Mutations at the interface between a nanobody and a flavodoxin-like protein

A helical protein surface with aliphatic side chains beside carboxylates poses a mixed chemical problem: nonpolar groups favor burial, whereas charged groups are costly to remove from water. The site considered here is such a surface, on a flavodoxin-like domain-containing protein from Pseudomonadaceae. All structures and binding effects are computed, and none rests on measurement.

Target sequence: MSNILLVCYSRTGNTRLVADELTQLTGWPLALIRDSKPRAGASGDWRCMLDAWLRSRPDYLYEGPTLERFDHIVLLTPVWMKGLAAPLRSFLADHDLSSKRISVICTQGGRGGFNAVEEIATLTRQVPSPVQILLQSEVLSGLSPQRLEDFVVQVLASTTYQRDRQRPSWLSPVAS

Starting nanobody (VHH) sequence: EVQLVESGGGLVQAGGSLRLSCVASGIDIKDRILAWYRQPPGNERDWVATILNSSIVYADSVKGRFTVSRDNAKNTLYLQMNSLEPEDTATYYCWDLMGNIWGQGTLVTVSS

Predicted structure:
């Protein structure tokens, strides 16, 4: 099957719980993006808000295999201030993932997951697929196994389906 | 030792039906990612369907005609194939993602 890598940023651990469950289901390797400076407590909350407001690209630490061996990246990230978490923005700015398939799971407090996905699409120059946006309350209360199972089979199908989609019938559209 | 054994293949006329079985040993099929693939004569293996518990996806070429199911008590994965066409002629394999284990395959021949 294709070489699939999970890449996860998690500030408070909620997103990491989802990544760990995916690893248990699939055996896919997990890479972690970590903060270079702590973001715990009220001062960490303020830094997250400022980074999101300014759309900054802070330093981060990457723990995982090199990206070159993988043709499909599954990004897992929390949503900050209705947008992409800043450490993931830094990661995506550092790496050209345009030749790779991208799938996304976002964890959000209430909303903004689609904005985060749109920013990922801009930075990777592709539309991520599949995409799943999860509420943090769902993660904490025991996420239904079927939601993650559906995501997994959709990731696997998109790998095979992507081969067939590279020659779609609409590729030569008729000018109106 | 993980093993997958396919059975149920055979000769069938176009429009007919056939049910394939994949019996697993050494693993419990509950909570496992399993798939059906097929290899037409002289061609590469093609993906047919993937299942994880109740989550199932099918290749477009088989949607509506093929159904994957499982019996956890018998540790068996099934592929129900209806409205068979000559293009469905292939050796059918089941596959376990976690172990990267293939079965031996079972040949299905659909005559016109």
């Amino acid at each position: 099957m294709s070489n699939i890598l999970l890449v996860c940023y998690s500030r408070t651990g909620n997103t990491r719980l989802v990544a760990d469950e995916l690893t248990q289901l699939t055996g896919w390797p997990l890479a972690l993006i970590r903060d270079s400076k702590p973001r715990a407590g009220a001062s960490g909350d303020w830094r997250c808000m400022l980074d999101a407001w300014l759309r900054s690209r802070p330093d981060y630490l990457y723990e995982g295999p090199t990206l070159e061996r993988f043709d499909h990246i599954v990004l897992l990230t929390p949503v900050w201030m209705k947008g992409l978490a800043a450490p993931l923005r830094s990661f995506l700015a550092d790496h050209d993932l345009s030749s790779k398939r991208i799938s996304v799971i976002c964890t959000q407090g209430g909303r903004g997951g689609f904005n985060a996905v749109e920013e990922i699409a801009t930075l990777t120059r592709q539309v991520p697929s599949p995409v799943q946006i999860l509420l943090q309350s769902e993660v904490l209360s025991g996420l239904s196994p079927q939601r993650l199972e559906d995501f997994v089979v959709q990731v696997l199908a998109s790998t095979t389906y992507q081969r067939d989609r590279q020659r779609p019938s609409w590729l030569s559209p008729v000018a109106s | 030792e993980v093993q997958l054994v396919e059975s149920g293949g055979g000769l069938v006329q176009a429009g007919g039906s056939l049910r394939l079985s994949c019996v697993a040993s050494g693993i419990d099929i509950k909570d496992r990612i399993l798939a059906w693939y097929r290899q037409p004569p002289g061609n590469e293996r093609d993906w047919v369907a993937t299942i994880l518990n109740s989550s199932i996806v099918y290749a477009d070429s088989v949607k509506g005609r093929f159904t994957v199911s499982r019996d956890n008590a018998k540790n068996t994965l099934y592929l129900q194939m209806n409205s068979l066409e000559p293009e469905d002629t292939a050796t059918y394999y089941c596959w376990d993602l976690m172990g990267n284990i293939w079965g031996q395959g079972t040949l299905v021949t659909v005559s016109s």

Numbering is sequential along each chain and follows no antibody scheme. Initially, the binder's CDR2 loop lies against the target helix bearing Glu149, Asp150 and Val153, while CDR1 and CDR3 reach target Thr26 and Leu156. Each variant is made from, and compared with, the best nanobody so far, called the parent.

According to the prediction, the V57L variant binds the target far worse than the parent. Binder Val57, in CDR2, rests against target Val153 and Ala157, and with leucine no reliable complex emerges. Leucine is also nonpolar but branches farther from the backbone, so its shape may fit poorly here. Valine is retained.

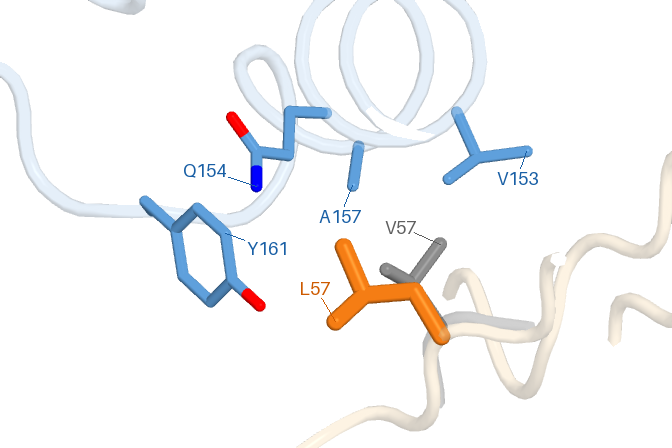
V57L is shown with the old side chain in gray, the new one in orange, and target Val153, Gln154, Ala157 and Tyr161 in blue. These views use one predicted model apiece and draw its polar contacts as dashes; the text goes by what most predictions agree on, which may be fewer bonds.

The N53Q mutation in CDR2 is expected to leave the nanobody much less able to bind. Binder Asn53 lies against target Glu149 and hydrogen bonds to it, whereas the glutamine variant cannot be placed with confidence. The amide is preserved, which suggests that the extra methylene carries it out of position. The parent is unchanged.

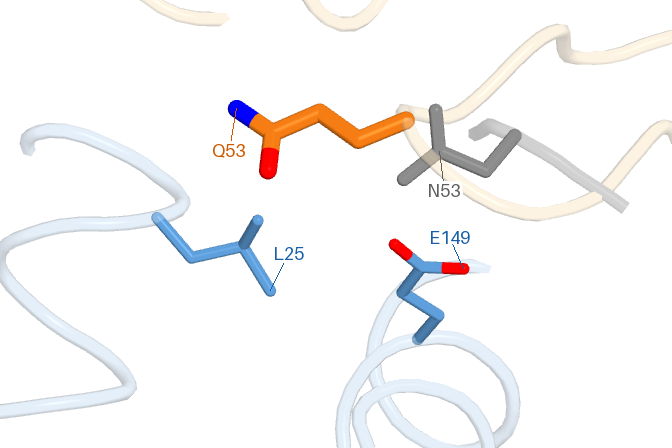
N53Q is shown with target Leu25 and Glu149.

For I51L, also in CDR2, the predicted binding outlook is strongly negative. Binder Ile51 only grazes target Val153, yet its isomer yields no dependable binding geometry. So slight a contact does not explain the loss, although an effect on loop conformation is possible. Isoleucine stays.

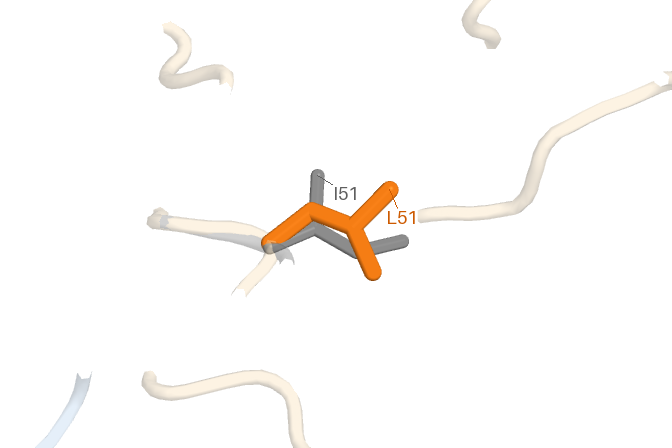
I51L is overlaid on the parent's pose, with no target residue near enough to draw.

Introducing L97N in CDR3 is predicted to raise binding to the target. Binder Leu97 sits against target Thr26 and Leu156, while asparagine only skims them and the nanobody shifts. Reduced contact does not itself explain a gain, but the polar amide may permit a better overall seating. This variant becomes the parent.

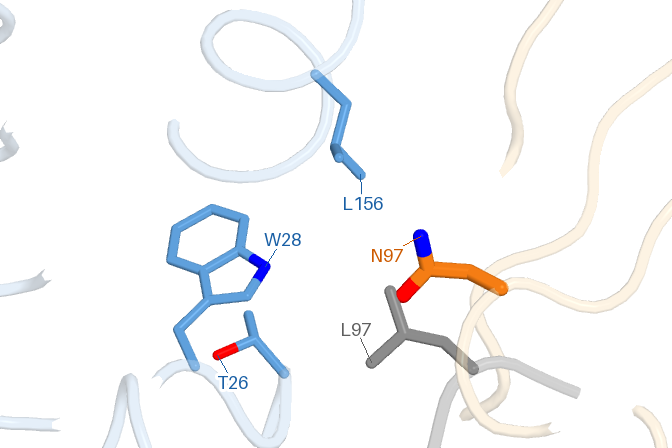
L97N is shown with target Thr26, Trp28 and Leu156.

With V57M, computed affinity remains about that of the parent. Methionine covers target Val153 and Ala157 just as valine does. Its flexible, unbranched chain may adapt where leucine cannot, although the two are tested in different parents. The mutation is not carried forward.

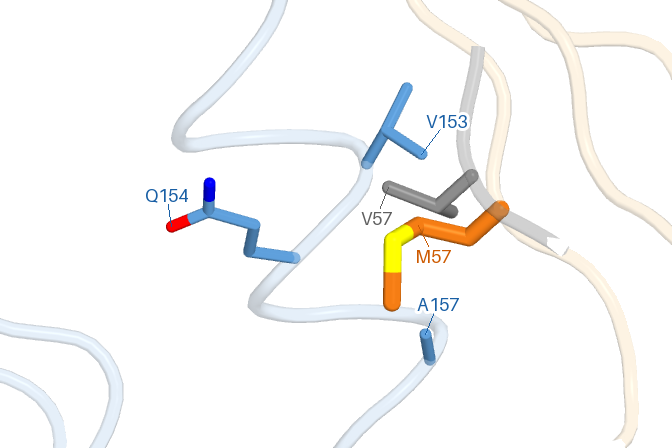
V57M is shown with target Val153, Gln154 and Ala157.

The mutation modeled next is L52K, in CDR2, and it appears to impair binding severely. Binder Leu52 nestles against target Glu149 and Val152, and the lysine variant has no credible placement. Lysine could in principle pair with the glutamate, but a compact nonpolar group beside the valine seems to matter more. Leucine is kept.

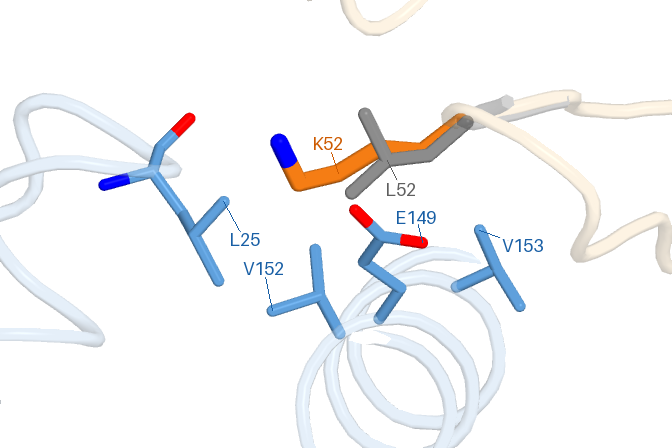
L52K is overlaid on the parent's pose beside target Leu25, Glu149, Val152 and Val153.

The variant combining L52Y with N100K is predicted to bind far worse than the parent. It replaces the leucine facing target Glu149 and Val152, along with a CDR3 asparagine that brushes target Met1, and gives no reliable complex. The aromatic ring may be too bulky, but its effect cannot be separated from that of the new charge. Neither mutation is kept.

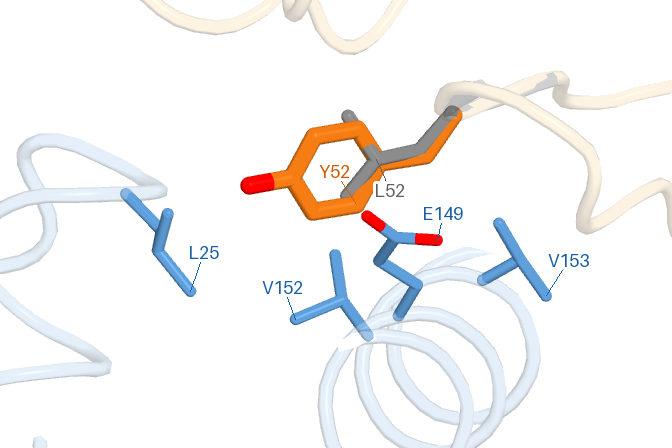
L52Y is shown with target Leu25, Glu149, Val152 and Val153.

Together, V57A and G99L are expected to leave the nanobody better able to bind. Alanine trades valine's packing for glancing contact with target Val153, Gln154 and Ala157, while binder position 99, in CDR3, has no persistent target contact before or after. The nanobody shifts so that its Leu52 reaches target Leu25, its Asn97 hydrogen bonds to the backbone of target Thr26, and its Asp31, in CDR1, moves away from the like charge of target Glu149. This reseating plausibly underlies the gain, though neither mutation can be credited alone. Both enter the parent.

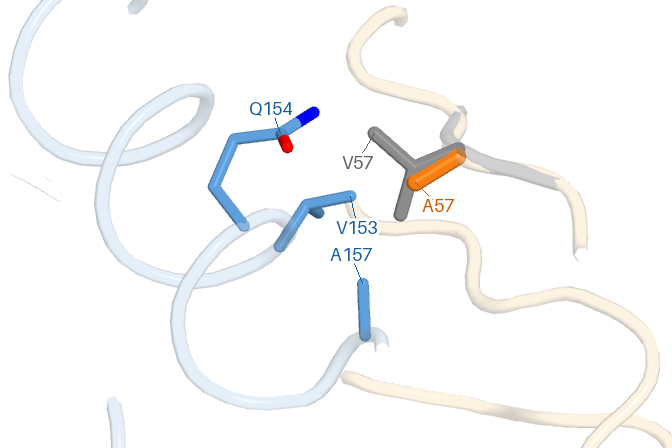
V57A is shown with target Val153, Gln154 and Ala157, with the previous binder overlaid on the new pose.

For S54V with A57M, both in CDR2, the computed binding outlook is negative. Valine packs against target Gln146, which serine hardly reaches, and methionine restores close contact with target Val153 and Ala157. However, the pose changes and binder Asp31 again approaches target Glu149, so the added packing may come at the cost of repulsion. The pair is discarded.

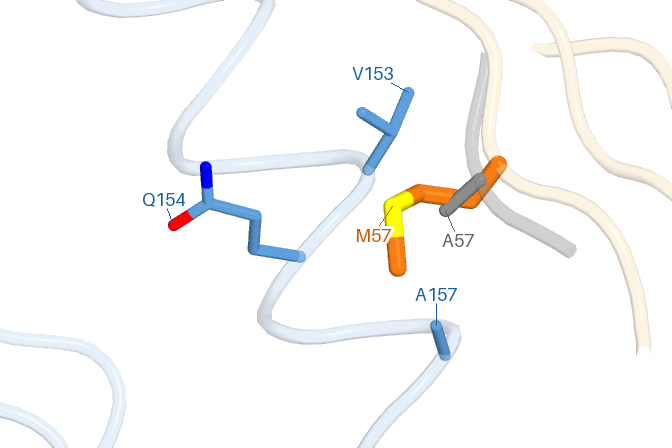
A57M is shown with target Val153, Gln154 and Ala157.

Introducing S55N in CDR2 is predicted to lower binding. Binder Ser55 fits against target Glu149, Asp150 and Val153, hydrogen bonding to the aspartate's side chain and backbone. Asparagine bonds to the glutamate instead and loses the valine contact. A new hydrogen bond from binder Asn97 to target Trp28 apparently fails to compensate, and serine stays.

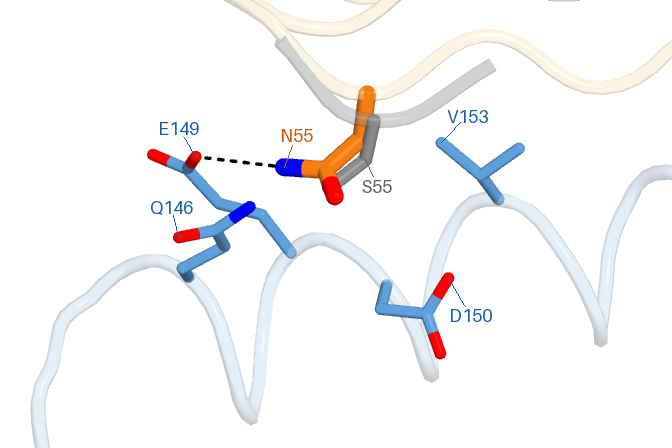
S55N is shown with target Gln146, Glu149, Asp150 and Val153.

With S55G, modeled affinity falls far below the parent's. Glycine lacks the hydroxyl and keeps none of serine's contacts. As the nanobody moves, its Ile33 and Leu52 leave target Val152, and the latter also leaves target Leu25. Binder Tyr37 gains a hydrogen bond to the backbone of target Leu156, binder Ser54 bonds to target Glu149, and binder Trp47 meets target Val153, but these seem poor substitutes. Serine, which probably anchors the loop, is retained.

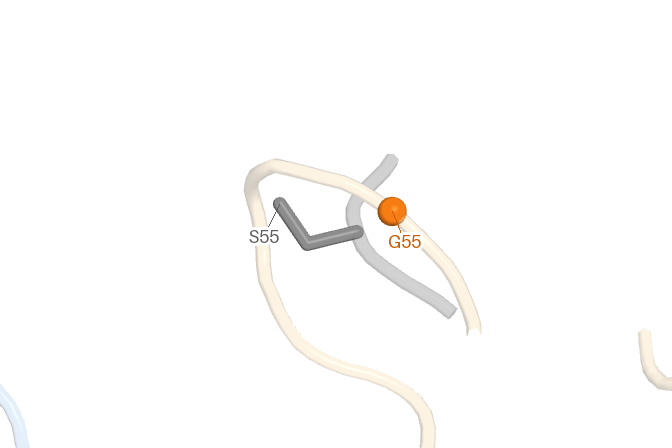
S55G is shown with the parent overlaid on the new pose and no target residue within drawing range.

When I33K and S55N are modeled together, they appear to impair binding greatly. Binder Ile33, in CDR1, contacts target Thr26 and Val152, binder Ser55 bonds to target Asp150, and the variant has no convincing placement. Because S55N alone is less damaging, lysine probably adds a penalty, perhaps by burying charge against nonpolar groups. The parent stands.

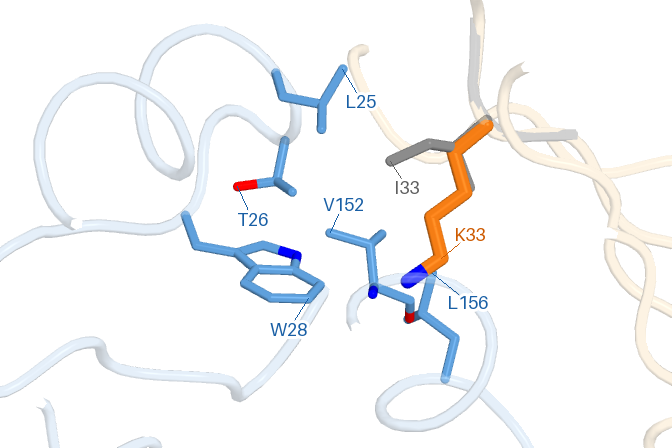
I33K is overlaid on the parent's pose beside target Leu25, Thr26, Trp28, Val152 and Leu156.

According to the prediction, the S54R variant binds about as well as the parent. Arginine turns serine's marginal contact with target Gln146 into a hydrogen bond, while binder Asp31 returns toward target Glu149. These effects may cancel, or the bond may offer little over hydration. The mutation is not adopted.

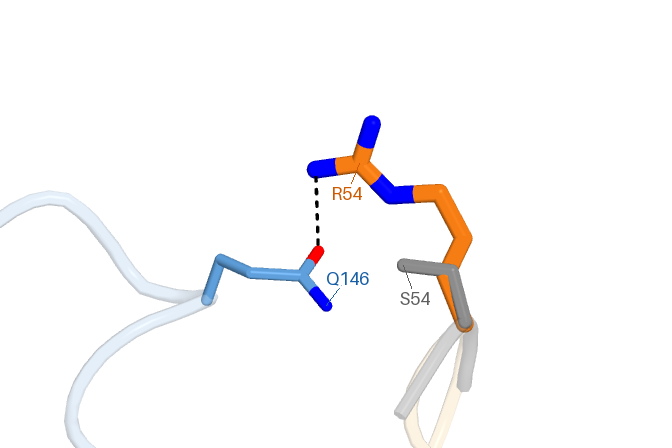
S54R is shown with target Gln146.

The combination of I33D and I51L is expected to leave the nanobody far less able to bind. A carboxylate replaces the hydrocarbon facing target Thr26 and Val152, the isoleucine grazing target Val153 also changes, and no trustworthy complex results. Burying aspartate could be costly, but I51L alone is already very harmful in the starting design, so the aspartate's share is unknown. Both are dropped.

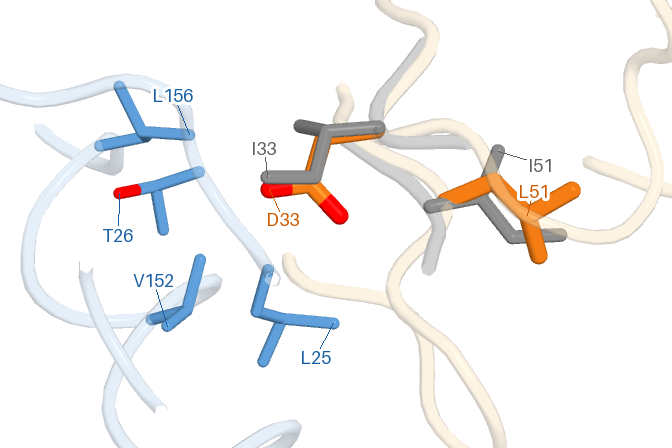
I33D and I51L are overlaid on the parent's pose beside target Leu25, Thr26, Val152 and Leu156.

For M98L with N100F, both in CDR3, the predicted binding outlook is unfavorable. Leucine largely gives up methionine's packing against target Thr26 and Gly27, whereas phenylalanine extends asparagine's faint contact with target Met1 into packing there and on target Leu171. In the shifted pose, binder Trp47 gains target Tyr161, but binder Leu52 loses target Leu25 and binder Asp31 nears target Glu149. The losses seem to outweigh the gains, and the parent is kept.

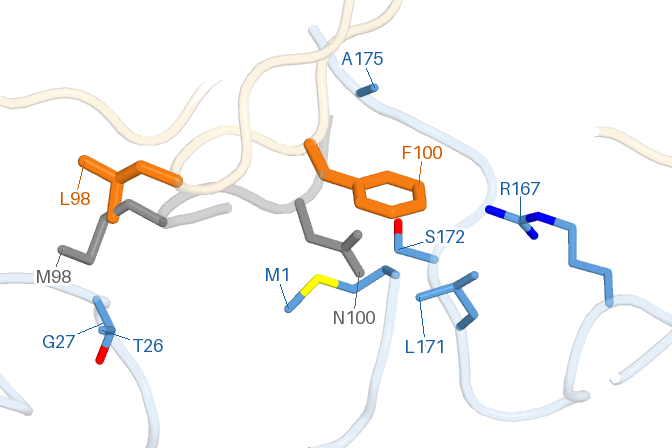
M98L and N100F are shown with target residues including Met1, Thr26, Gly27 and Leu171.

Introducing I33K with I56V is predicted to lower binding sharply. Binder Ile56, in CDR2, scarcely touches target Val153, whereas binder Ile33 lies against target Thr26 and Val152, and the variant cannot be positioned reliably. Buried charge is again a plausible cause, though I33K is not isolated here. Neither mutation is retained.

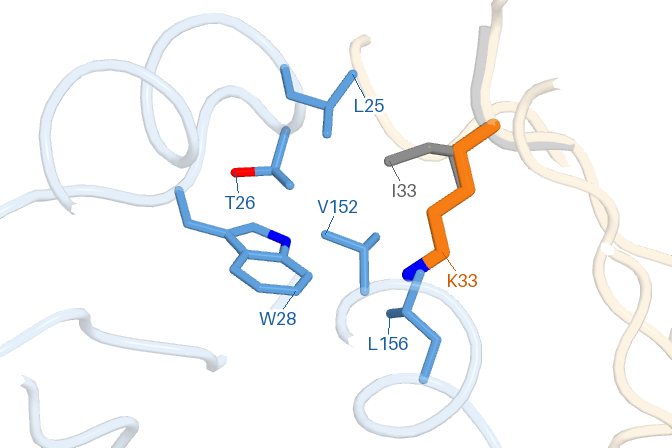
I33K is overlaid on the parent's pose near target Leu25, Thr26, Trp28, Val152 and Leu156.

With T50W, in CDR2, computed affinity improves over the parent. Binder Thr50 already contacts target Val153 and Leu156. Tryptophan keeps those contacts, extends to target Ala157, and shows hydrogen bonding to target Thr160 and the backbone of target Leu156. The nanobody shifts, bringing its Ala57 against target Val153 and its Asp31 near target Glu149. Binder Leu52 leaves target Leu25, and target Thr26 loses its bond to binder Asn97 and its packing with binder Met98. The indole, a broad nonpolar ring with an NH donor, apparently more than repays these costs, and it is kept.

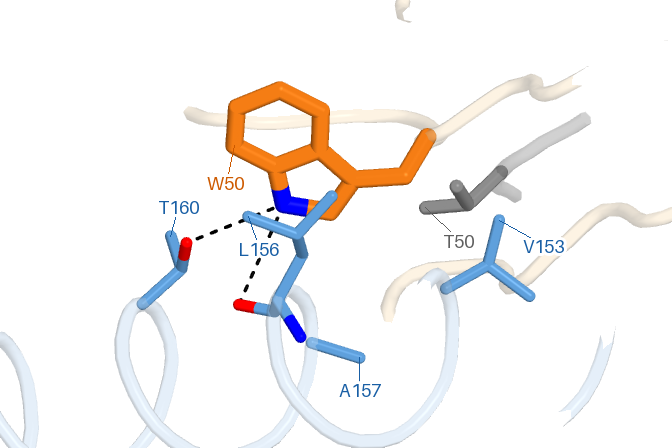
T50W is shown with target Val153, Leu156, Ala157 and Thr160.

The best design overall carries T50W, V57A, L97N and G99L. It is predicted to bind far better than the starting nanobody, and its interface is modeled with confidence.

Final sequence: EVQLVESGGGLVQAGGSLRLSCVASGIDIKDRILAWYRQPPGNERDWVAWILNSSIAYADSVKGRFTVSRDNAKNTLYLQMNSLEPEDTATYYCWDNMLNIWGQGTLVTVSS

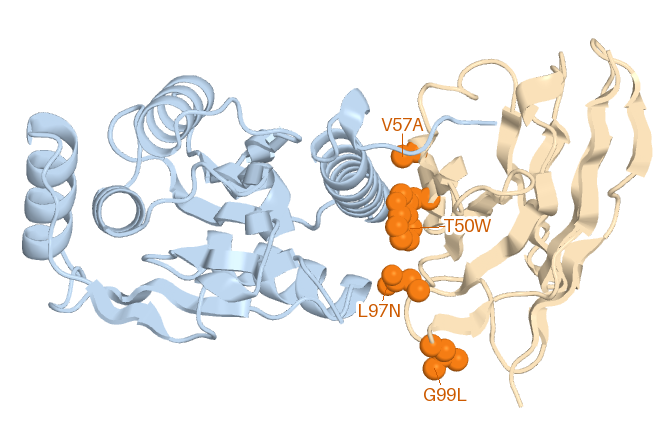
The final complex is shown with the target in pale blue, the binder in pale orange, and side chains that differ from the start as orange spheres.

The predictions favor a binder that covers the nonpolar helical surface and meets its acidic edge with short, neutral hydrogen bond donors. CDR2 carries most of this interface. Binder Trp50 spans target Val153, Leu156 and Ala157, binder Leu52 covers target Val152, and binder Asn53 and Ser55 bond to target Glu149 and Asp150, respectively. Binder Ile33 adds aliphatic packing against target Thr26 and Leu156, and the binder's framework Trp47 rests on target Ala157 and Thr160. Also favored in the binder are Ile51, polar Asn97, and small Ala57 in combination with Leu99.

The predictions disfavor lysine at binder position 52, glutamine at 53, glycine or asparagine at 55, and leucine at 51 or 57. Charge at 33 and tyrosine at 52 also look unfavorable, on the weaker evidence of paired mutations. The proximity of binder Asp31 to target Glu149 is tolerated, and added contacts at binder positions 54 and 100 bring no predicted gain in the variants examined.